Designing a minibinder against a cupin domain-containing protein from Streptomyces

The target is a cupin domain-containing protein from an unclassified Streptomyces; cupins are known for their compact β-barrel fold. The binder covers a surface made of strands, a short helix and the loops between them, where greasy and aromatic side chains lie next to charged ones. Every structure and every binding outcome below is a computed estimate, presumably sensible, but not a laboratory measurement.

Target sequence: MAGLVRKSFDAPEEVRRASGDMGRLDFVESESGTAVRATLEPGWQWSKHVKPYMDTDSCEVPHLGYVITGTLRIHMDDGEEQDFTPGDLLSVPPGHDAWVVGESPCVFIDWYGCTEQAKR
Starting design: LKEFAKLLRKGGQKNRKKARKILEEMLKELDPDEDANEIKAINKGIKLLDDPDASKADLYYFFQTFLIFFN

Predicted complex (target, then binder):
């Protein structure tokens, strides 16, 4: 068992920003993998801001996360759609689009980098 | 970046080796004193590309969280 470790997303080991200030990713590392706090601005959408760099019709990454503030709408390829609000667990299969709803940023934690899939 | 994404979608050992070479070329343009975090992130990507157990989802996650945000 690893030792007791405390890290803060307010003092991240790495910060990334999307062009146009639409998003910020704060990275912290642990023995369990990489965790990310994402801050996405109003108007952010995967199919607008990420898809142009990808060669896929939708996001193929599964996510396990938790919404801190704001609202993220997720639209699955099969048409299912849900809004995720503060306090919600996000468990998102591959094949989706996502966007910030409303005029406030959406802040959420993404643990994909700590899941069994990422560790393989 | 567009060629990298196409190689990830096509998959397989041959295309992963080509994707790996793209990351190696990116490393040549980085300064260890100024780009330490970028170098660290790219080396994580190379390790993933070398891992036969890494899935496409692992590689897409690396691409859209680390590589896309360089610049």
């Amino acid at each position: 068992m690893a030792g007791l470790v405390r890290k803060s997303f307010d003092a991240p080991e790495e910060v990334r920003r999307a062009s146009g200030d639409m998003g910020r990713l704060d990275f912290v590392e642990s023995e369990s993998g990489t965790a990310v706090r994402a801050t996405l601005e109003p108007g952010w959408q995967w199919s607008k801001h990420v898809k142009p760099y990808m060669d896929t019709d939708s996001c193929e990454v599964p996510h396990l996360g938790y919404v801190i503030t704001g609202t993220l709408r997720i639209h699955m390829d099969d048409g299912e759609e849900q809004d995720f609000t503060p306090g919600d667990l996000l468990s998102v299969p591959p094949g989706h689009d996502a966007w910030v709803v409303g005029e406030s940023p959406c802040v959420f934690i993404d643990w994909y980098g700590c899941t069994e899939q990422a560790k393989r | 970046l567009k060629e990298f994404a196409k190689l990830l979608r096509k998959g397989g050992q041959k295309n992963r080796k080509k994707a790996r070479k793209i990351l190696e070329e990116m490393l040549k343009e980085l300064d260890p004193d100024e780009d330490a975090n970028e170098i660290k992130a790219i080396n994580k990507g190379i390790k993933l590309l070398d891992d036969p157990d890494a899935s496409k989802a692992d590689l897409y996650y690396f691409f859209q969280t680390f590589l896309i945000f360089f610049n």

Three regions of the target matter most. The first runs from W46 through V50 and Y53 to M54 and D55, and is largely nonpolar with an acidic end. The second is a strand region with E13, E14, R16, L25, F27 and E29, where charges alternate with nonpolar side chains. The third is an edge formed by E60, V61, P62, Y112 and R120. The binder, a 71-residue minibinder, meets them mainly with helix 4, its last helix. There Y60 and F63 cover M54, Y61 rests against V61 and Y112, and F69 lies over R16, R17, A18 and L25. Helix 1 adds a salt bridge from R9 to D55, and helix 3 adds salt bridges from E38 to R16 and from K44 to E29.

Each design below changes the parent, which is the best design so far. The starting design is the first parent, and a design replaces it only if it is expected to bind more strongly.

1. What happens with R9K/D53G/A57I, which touches helix 1, a loop and the start of helix 4? Result: this design is expected to be a much weaker binder, so the parent stays. K9 keeps the salt bridge to D55 and adds a hydrogen bond to that residue's backbone. G53 loses the backbone hydrogen bond D53 made to R120. At 57, alanine only grazes E60, V61, P62 and Y112, while isoleucine rests firmly on V61 and Y112. Yet the whole binder shifts, and I68 leaves Y53. Isoleucine's bulk may be what disturbs the fit, though the contacts don't prove it.

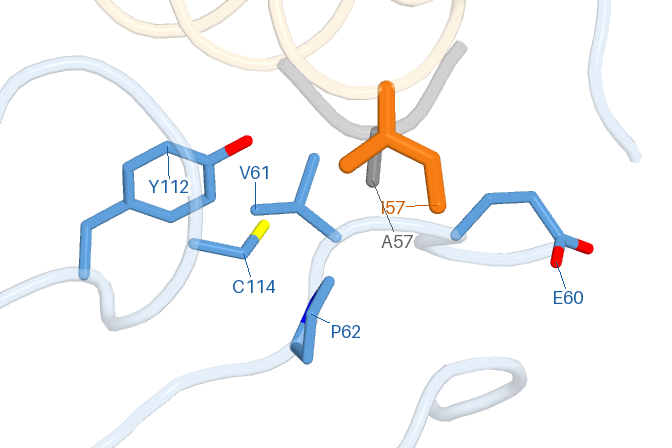
Close-up of A57I near the target's E60, V61, P62, Y112 and C114, with the old side chain in gray, the new one in orange and the target's residues in blue. Each close-up shows one of several predicted models, with close polar atoms joined by dashes; the text goes by what most predictions agree on, which may be fewer bonds.

2. Does the parent gain or lose from N37S/K44R/F69M, two mutations in helix 3 and one in helix 4? Result: a much weaker binder is expected, and none of the three is kept. In the parent, N37 lies loosely by E13, E14 and R16, K44 pairs with E29, and F69 covers R16, R17, A18 and L25. The new complex has no reliable placement, so its contacts can't be read. K44R keeps the positive charge; the loss of a flat, nonpolar ring at 69 is one possible reason.

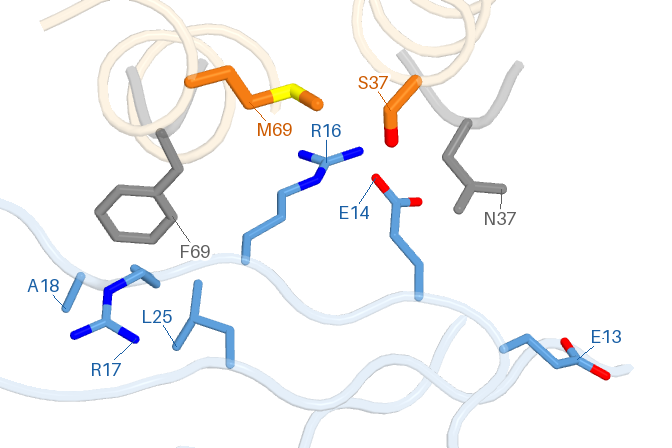
Close-up of F69M and N37S near the target's E13, E14, R16, R17, A18 and L25.

3. How does L1A/Y60E/F69Y compare, with one mutation at the binder's first residue and two in helix 4? Result: it is expected to bind much more weakly than the parent, which remains in place. A1 still only grazes Y53. Y60 covers M54, T56 and the target's E60, but E60 on the binder keeps only M54. Y69 holds on to R16 and gives up R17, A18 and L25. The pose also shifts. Placing a glutamate where tyrosine had met the target's own E60 probably invites repulsion between like charges.

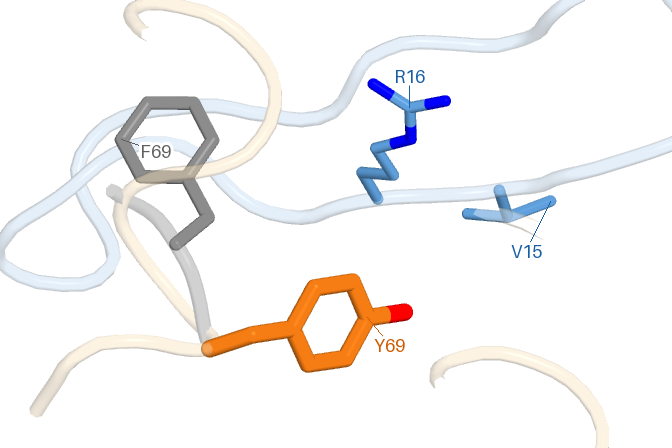
Close-up of F69Y near the target's V15 and R16, with the old binder laid onto the new pose.

4. Would R9Y/D58I/Y60S, one mutation in helix 1 and two early in helix 4, suit this surface? Result: the prediction is a much weaker binder, and the parent is unchanged. R9 had formed a salt bridge with D55. D58 had bonded to Y112 through both its backbone and its side chain, and Y60 had covered M54, T56 and E60. The model can't settle on a dependable pose for the new design. Losing the charge opposite D55 is a likely part of the problem, but the three changes can't be separated.

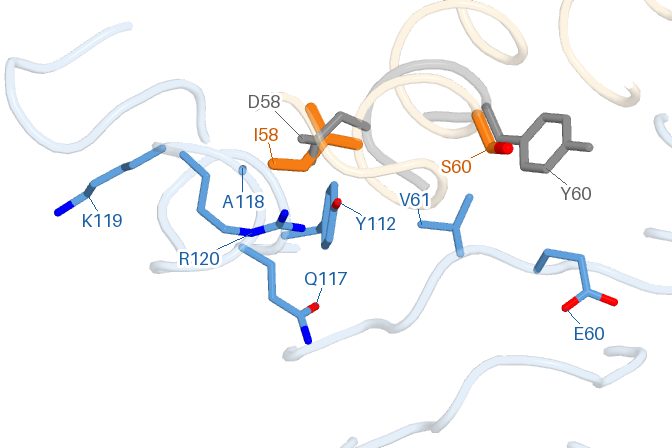
Close-up of D58I and Y60S near the target's E60, V61, Y112, Q117, A118, K119 and R120, with the variant laid onto the earlier design's pose.

5. What does E38Q/A57N/F69I do, with one mutation in helix 3 and two in helix 4? Result: once more the design is expected to be a much weaker binder, and the parent carries on. E38 forms a salt bridge with R16, A57 sits lightly against the edge around V61 and P62, and F69 covers R16, R17, A18 and L25. No trustworthy arrangement emerges for the replacements. Glutamine has glutamate's shape but not its charge, so a weakened hold on R16 is a fair inference.

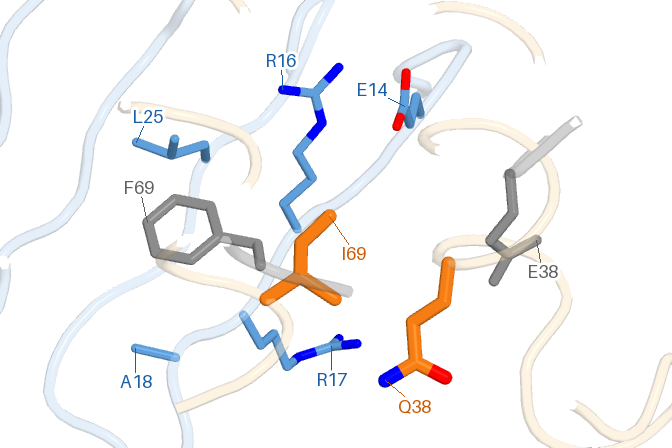
Close-up of F69I and E38Q near the target's E14, R16, R17, A18 and L25.

6. And K44E/D51H/A57G, spread over helix 3, a loop and helix 4? Result: expect a much weaker binder; all three mutations are dropped. K44 is the partner of E29, D51 just reaches R120, and A57 lightly touches E60, V61, P62 and Y112. The new pose is too uncertain to show what replaces these contacts. K44E turns an attraction to E29 into a likely repulsion, which may contribute.

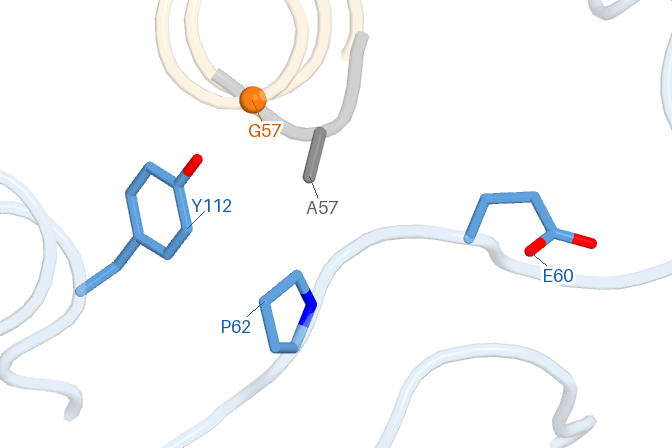
Close-up of A57G near the target's E60, P62 and Y112.

7. Is E29Q/A57S/F63Y, with one mutation in helix 2 and two in helix 4, better or worse than the parent? Result: it is expected to be a much weaker binder, so the parent holds. The binder's residue 29 has no lasting contact with the target in either form. S57 settles on P62. Y63 keeps M54 but trades its packing on Y53 for a hydrogen bond to that residue's backbone. These are modest changes, and they don't explain so large a drop.

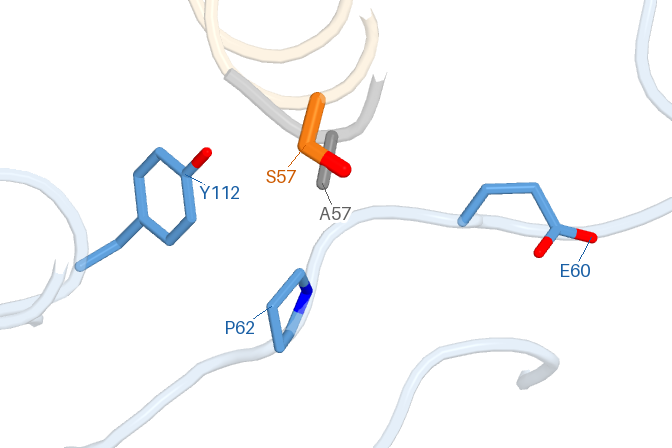
Close-up of A57S near the target's E60, P62 and Y112.

8. What about A57T/I68F/N71Q, two mutations in helix 4 and one at the binder's last residue? Result: this design is expected to be a stronger binder and becomes the new parent, with all three mutations carried forward. T57 now packs against V61, P62 and Y112. I68 had rested on Y53, whereas F68 reaches R16, G23, R24, L25 and L40 and shares a backbone hydrogen bond with A18. N71 had no steady contact; Q71 lies on H49, bonds to its backbone, and pairs backbone to backbone with G20. T65 and F66 let go of F27. The larger aromatic ring at 68 plausibly helps by covering more nonpolar surface, but no single mutation can take the credit.

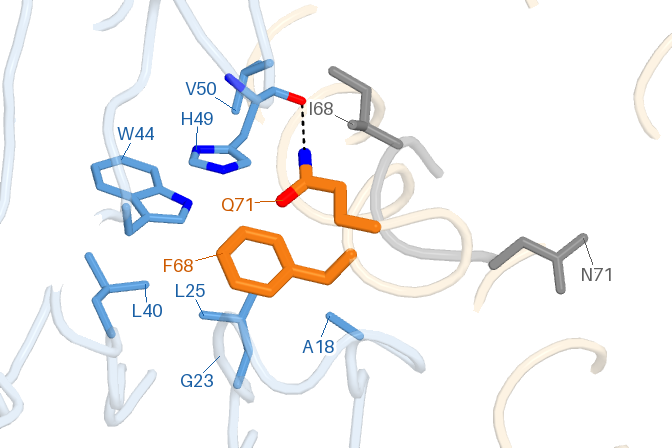
Close-up of I68F and N71Q near the target's A18, G23, L25, L40, W44, H49 and V50, with the old binder laid onto the new pose.

9. Can the new parent take L1A/F69Q/F70N, one mutation at its start and two near the end of helix 4? Result: a much weaker binder is expected, and the parent is retained. L1 packs on Y53, and A1 only brushes it. F69 packs on R16, while Q69 lies loosely by R16 and R17. F70's light touch on Y53 disappears with asparagine. Q64 gains contact with W46, V50 and M54, but N37 loses V15. Swapping two nonpolar rings for polar amides probably costs more than Q64 recovers.

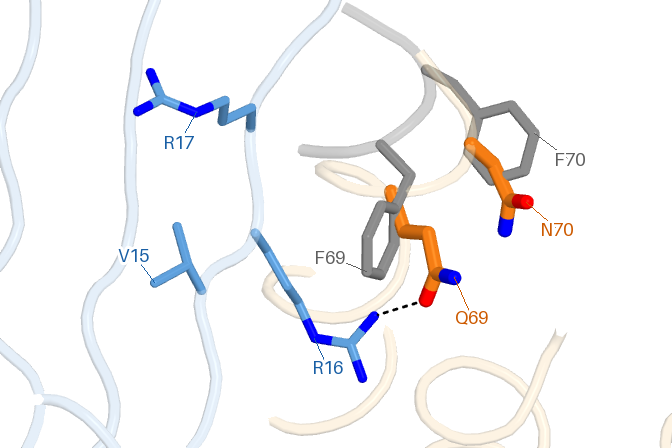
Close-up of F69Q and F70N near the target's V15, R16 and R17.

10. Where does T57M/Y60H/Q71R lead, with two mutations in helix 4 and one at the last residue? Result: the design is expected to bind much more weakly, and the parent keeps T57, Y60 and Q71. Those residues had covered V61, P62 and Y112; M54, T56 and E60; and H49, in that order. The modelled complex is too unsure to show new contacts. Methionine is longer than threonine and may crowd the edge, though this is only a guess.

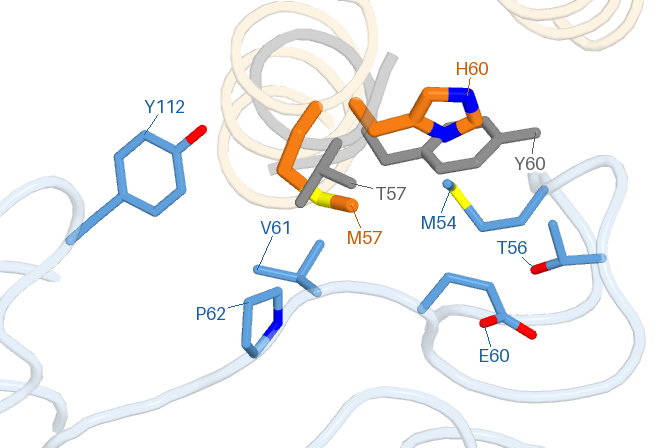
Close-up of T57M and Y60H near the target's M54, T56, E60, V61, P62 and Y112.

11. How does the parent respond to K2E/A41M/Q64K, one mutation each in helices 1, 3 and 4? Result: much weaker binding is predicted, and nothing is carried forward. K2 barely meets P52 and Y53, A41 packs on R16, and Q64 has a hydrogen bond to W46. With no dependable pose for the variant, the contacts can't identify the cause. A41M puts a much larger side chain against R16, so crowding is possible.

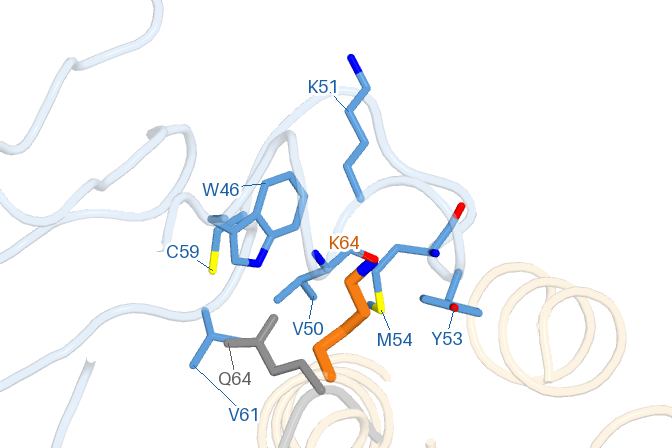
Close-up of Q64K near the target's W46, V50, K51, Y53, M54, C59 and V61, with the variant laid onto the earlier design's pose.

12. What follows from R9K/N37E/F68I, again one mutation in each of helices 1, 3 and 4? Result: this is expected to be a much weaker binder than the parent, which stays. K9 keeps its salt bridge with D55. N37 had packed on V15 and bonded to its backbone, but E37 loses both and sits near E14, where like charges probably repel. I68 still covers R16 and L25, but it loses G23, R24, L40 and the backbone bond with A18.

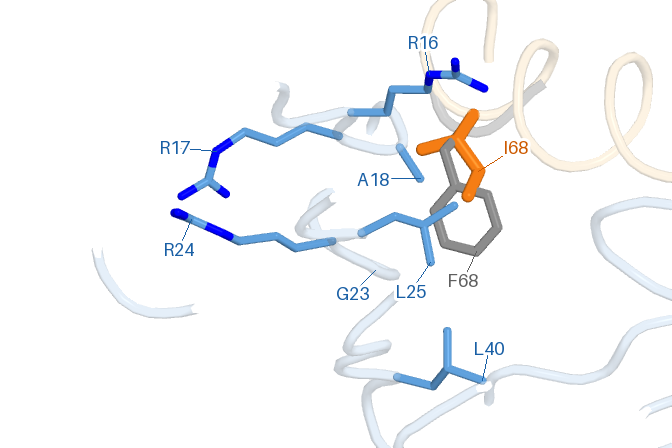
Close-up of F68I near the target's R16, R17, A18, G23, R24, L25 and L40.

13. Does K40I/D53K/Q64E, in helix 3, a loop and helix 4, shift the balance? Result: the design is expected to be a stronger binder, so it becomes the parent and all three mutations stay. I40 keeps its packing on E14 but gives up K40's hydrogen bond to the backbone of E13. K53 loses D53's contacts with R120. E64 keeps the hydrogen bond to W46 and now packs on W46, V50 and M54. The clearest gains are at 64, which may outweigh the losses, but the mutations were not tested apart.

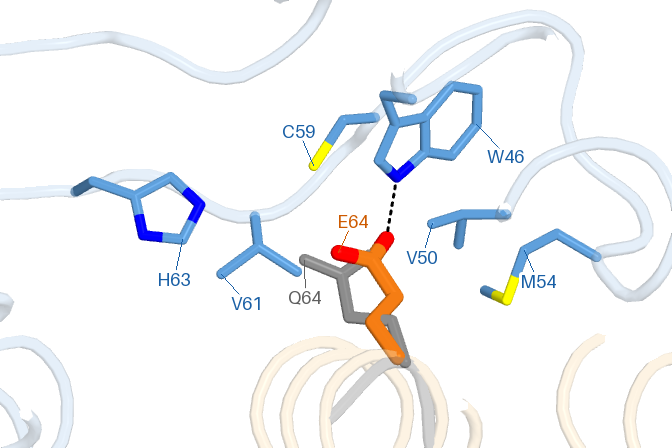
Close-up of Q64E near the target's W46, V50, M54, C59, V61 and H63.

14. What becomes of the parent with N37Q/Y61F/F63L, one mutation in helix 3 and two in helix 4? Result: it is expected to become a much weaker binder, and the mutations are set aside. Q37 only grazes E14, V15 and R16, without N37's bond to the V15 backbone. F61 keeps V61 and Y112 but loses H63 and D110. L63 stays on M54 and leaves Y53. F68 also loses R16 and its bond with A18. Tyrosine's hydroxyl probably matters at 61, close to the polar H63 and D110.

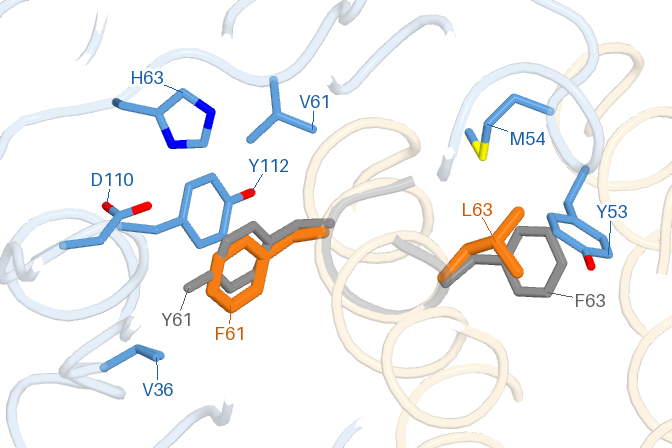
Close-up of Y61F and F63L near the target's V36, Y53, M54, V61, H63, D110 and Y112.

15. Could D58S/L67F/F69G, all in helix 4, improve on the parent? Result: no; it is expected to be a much weaker binder. D58 bonds to Y112 and forms a salt bridge with R120, despite having E116 close by. L67 packs on Y53, and F69 on R16. The model finds no convincing pose for the replacements. Serine can't supply the charge that pairs with R120, and glycine has no side chain to cover R16, so both changes may hurt.

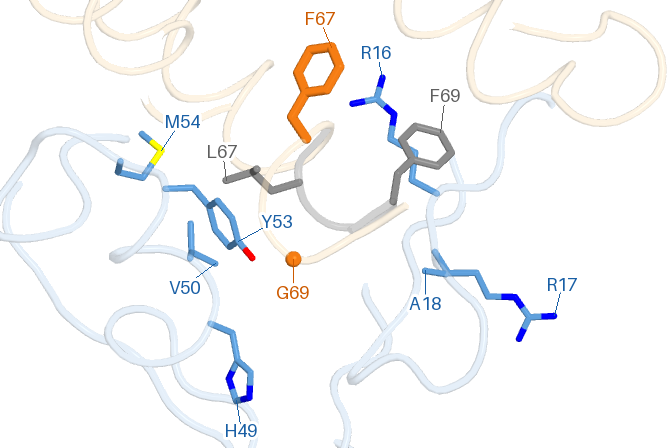
Close-up of F69G and L67F near the target's R16, R17, A18, H49, V50, Y53 and M54, with the variant laid onto the earlier design's pose.

16. Finally for this parent, what do A5E/F62R/F69L do in helices 1 and 4? Result: a much weaker binder is expected, and the parent is kept. A5 packs on M54, F62 lightly touches R16, and F69 packs on R16. No firm placement is found for the new side chains. F62R brings a second positive charge towards R16, so repulsion is a reasonable suspicion, not a demonstrated cause.

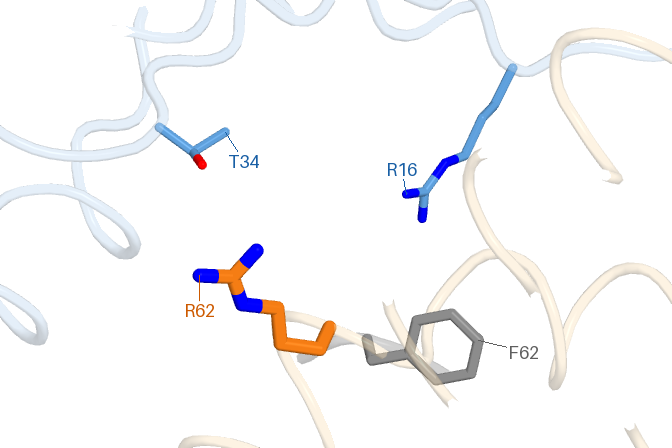
Close-up of F62R near the target's R16 and T34, with the variant laid onto the earlier design's pose.

The best design is therefore the parent from design 13, which carries K40I, D53K, A57T, Q64E, I68F and N71Q. It is expected to be a much stronger binder than the starting design.

Final design: LKEFAKLLRKGGQKNRKKARKILEEMLKELDPDEDANEIIAINKGIKLLDDPKASKTDLYYFFETFLFFFQ

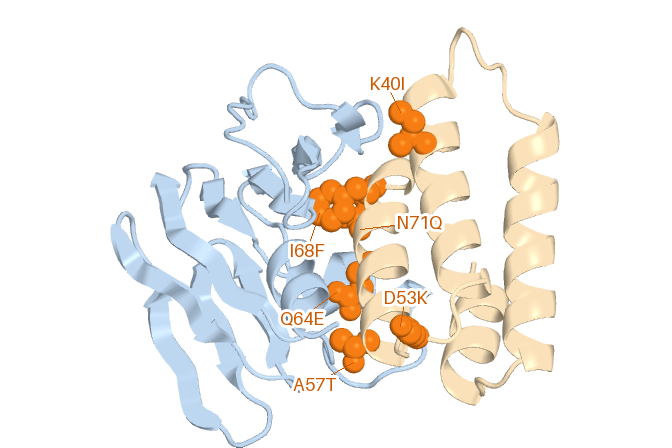
The whole final complex, with the target in pale blue, the binder in pale orange and the side chains that differ from the start as orange spheres.

What does this target want from a binder? The predictions favor a last helix rich in aromatic side chains. Y60 covers M54 and T56, Y61 spans V61, H63, D110 and Y112, F63 covers Y53 and M54, and F68 covers the patch from R16 to L40. F69 belongs with them: methionine, tyrosine, isoleucine, glutamine, glycine and leucine all appear there only in designs expected to be much weaker, though always alongside other mutations.

At the V61, P62 and Y112 edge, the predictions favor a mid-sized residue such as T57. Smaller and larger choices both came in weaker designs. Position 64 suits glutamate, beside W46, V50 and M54, while lysine came in a weaker design. At the end of the chain, Q71 serves H49 well.

Charge should be matched to its surroundings: a positive residue at 9 for D55, K44 for E14 and E29, and D58 for R120. N37 is best left to bond with the V15 backbone. Avoid adding negative charge beside E14, E29 or E60, or positive charge beside R16, and avoid replacing the central aromatics with small or polar residues. Since the mutations always came in threes, these are leanings for each position, not separate proofs.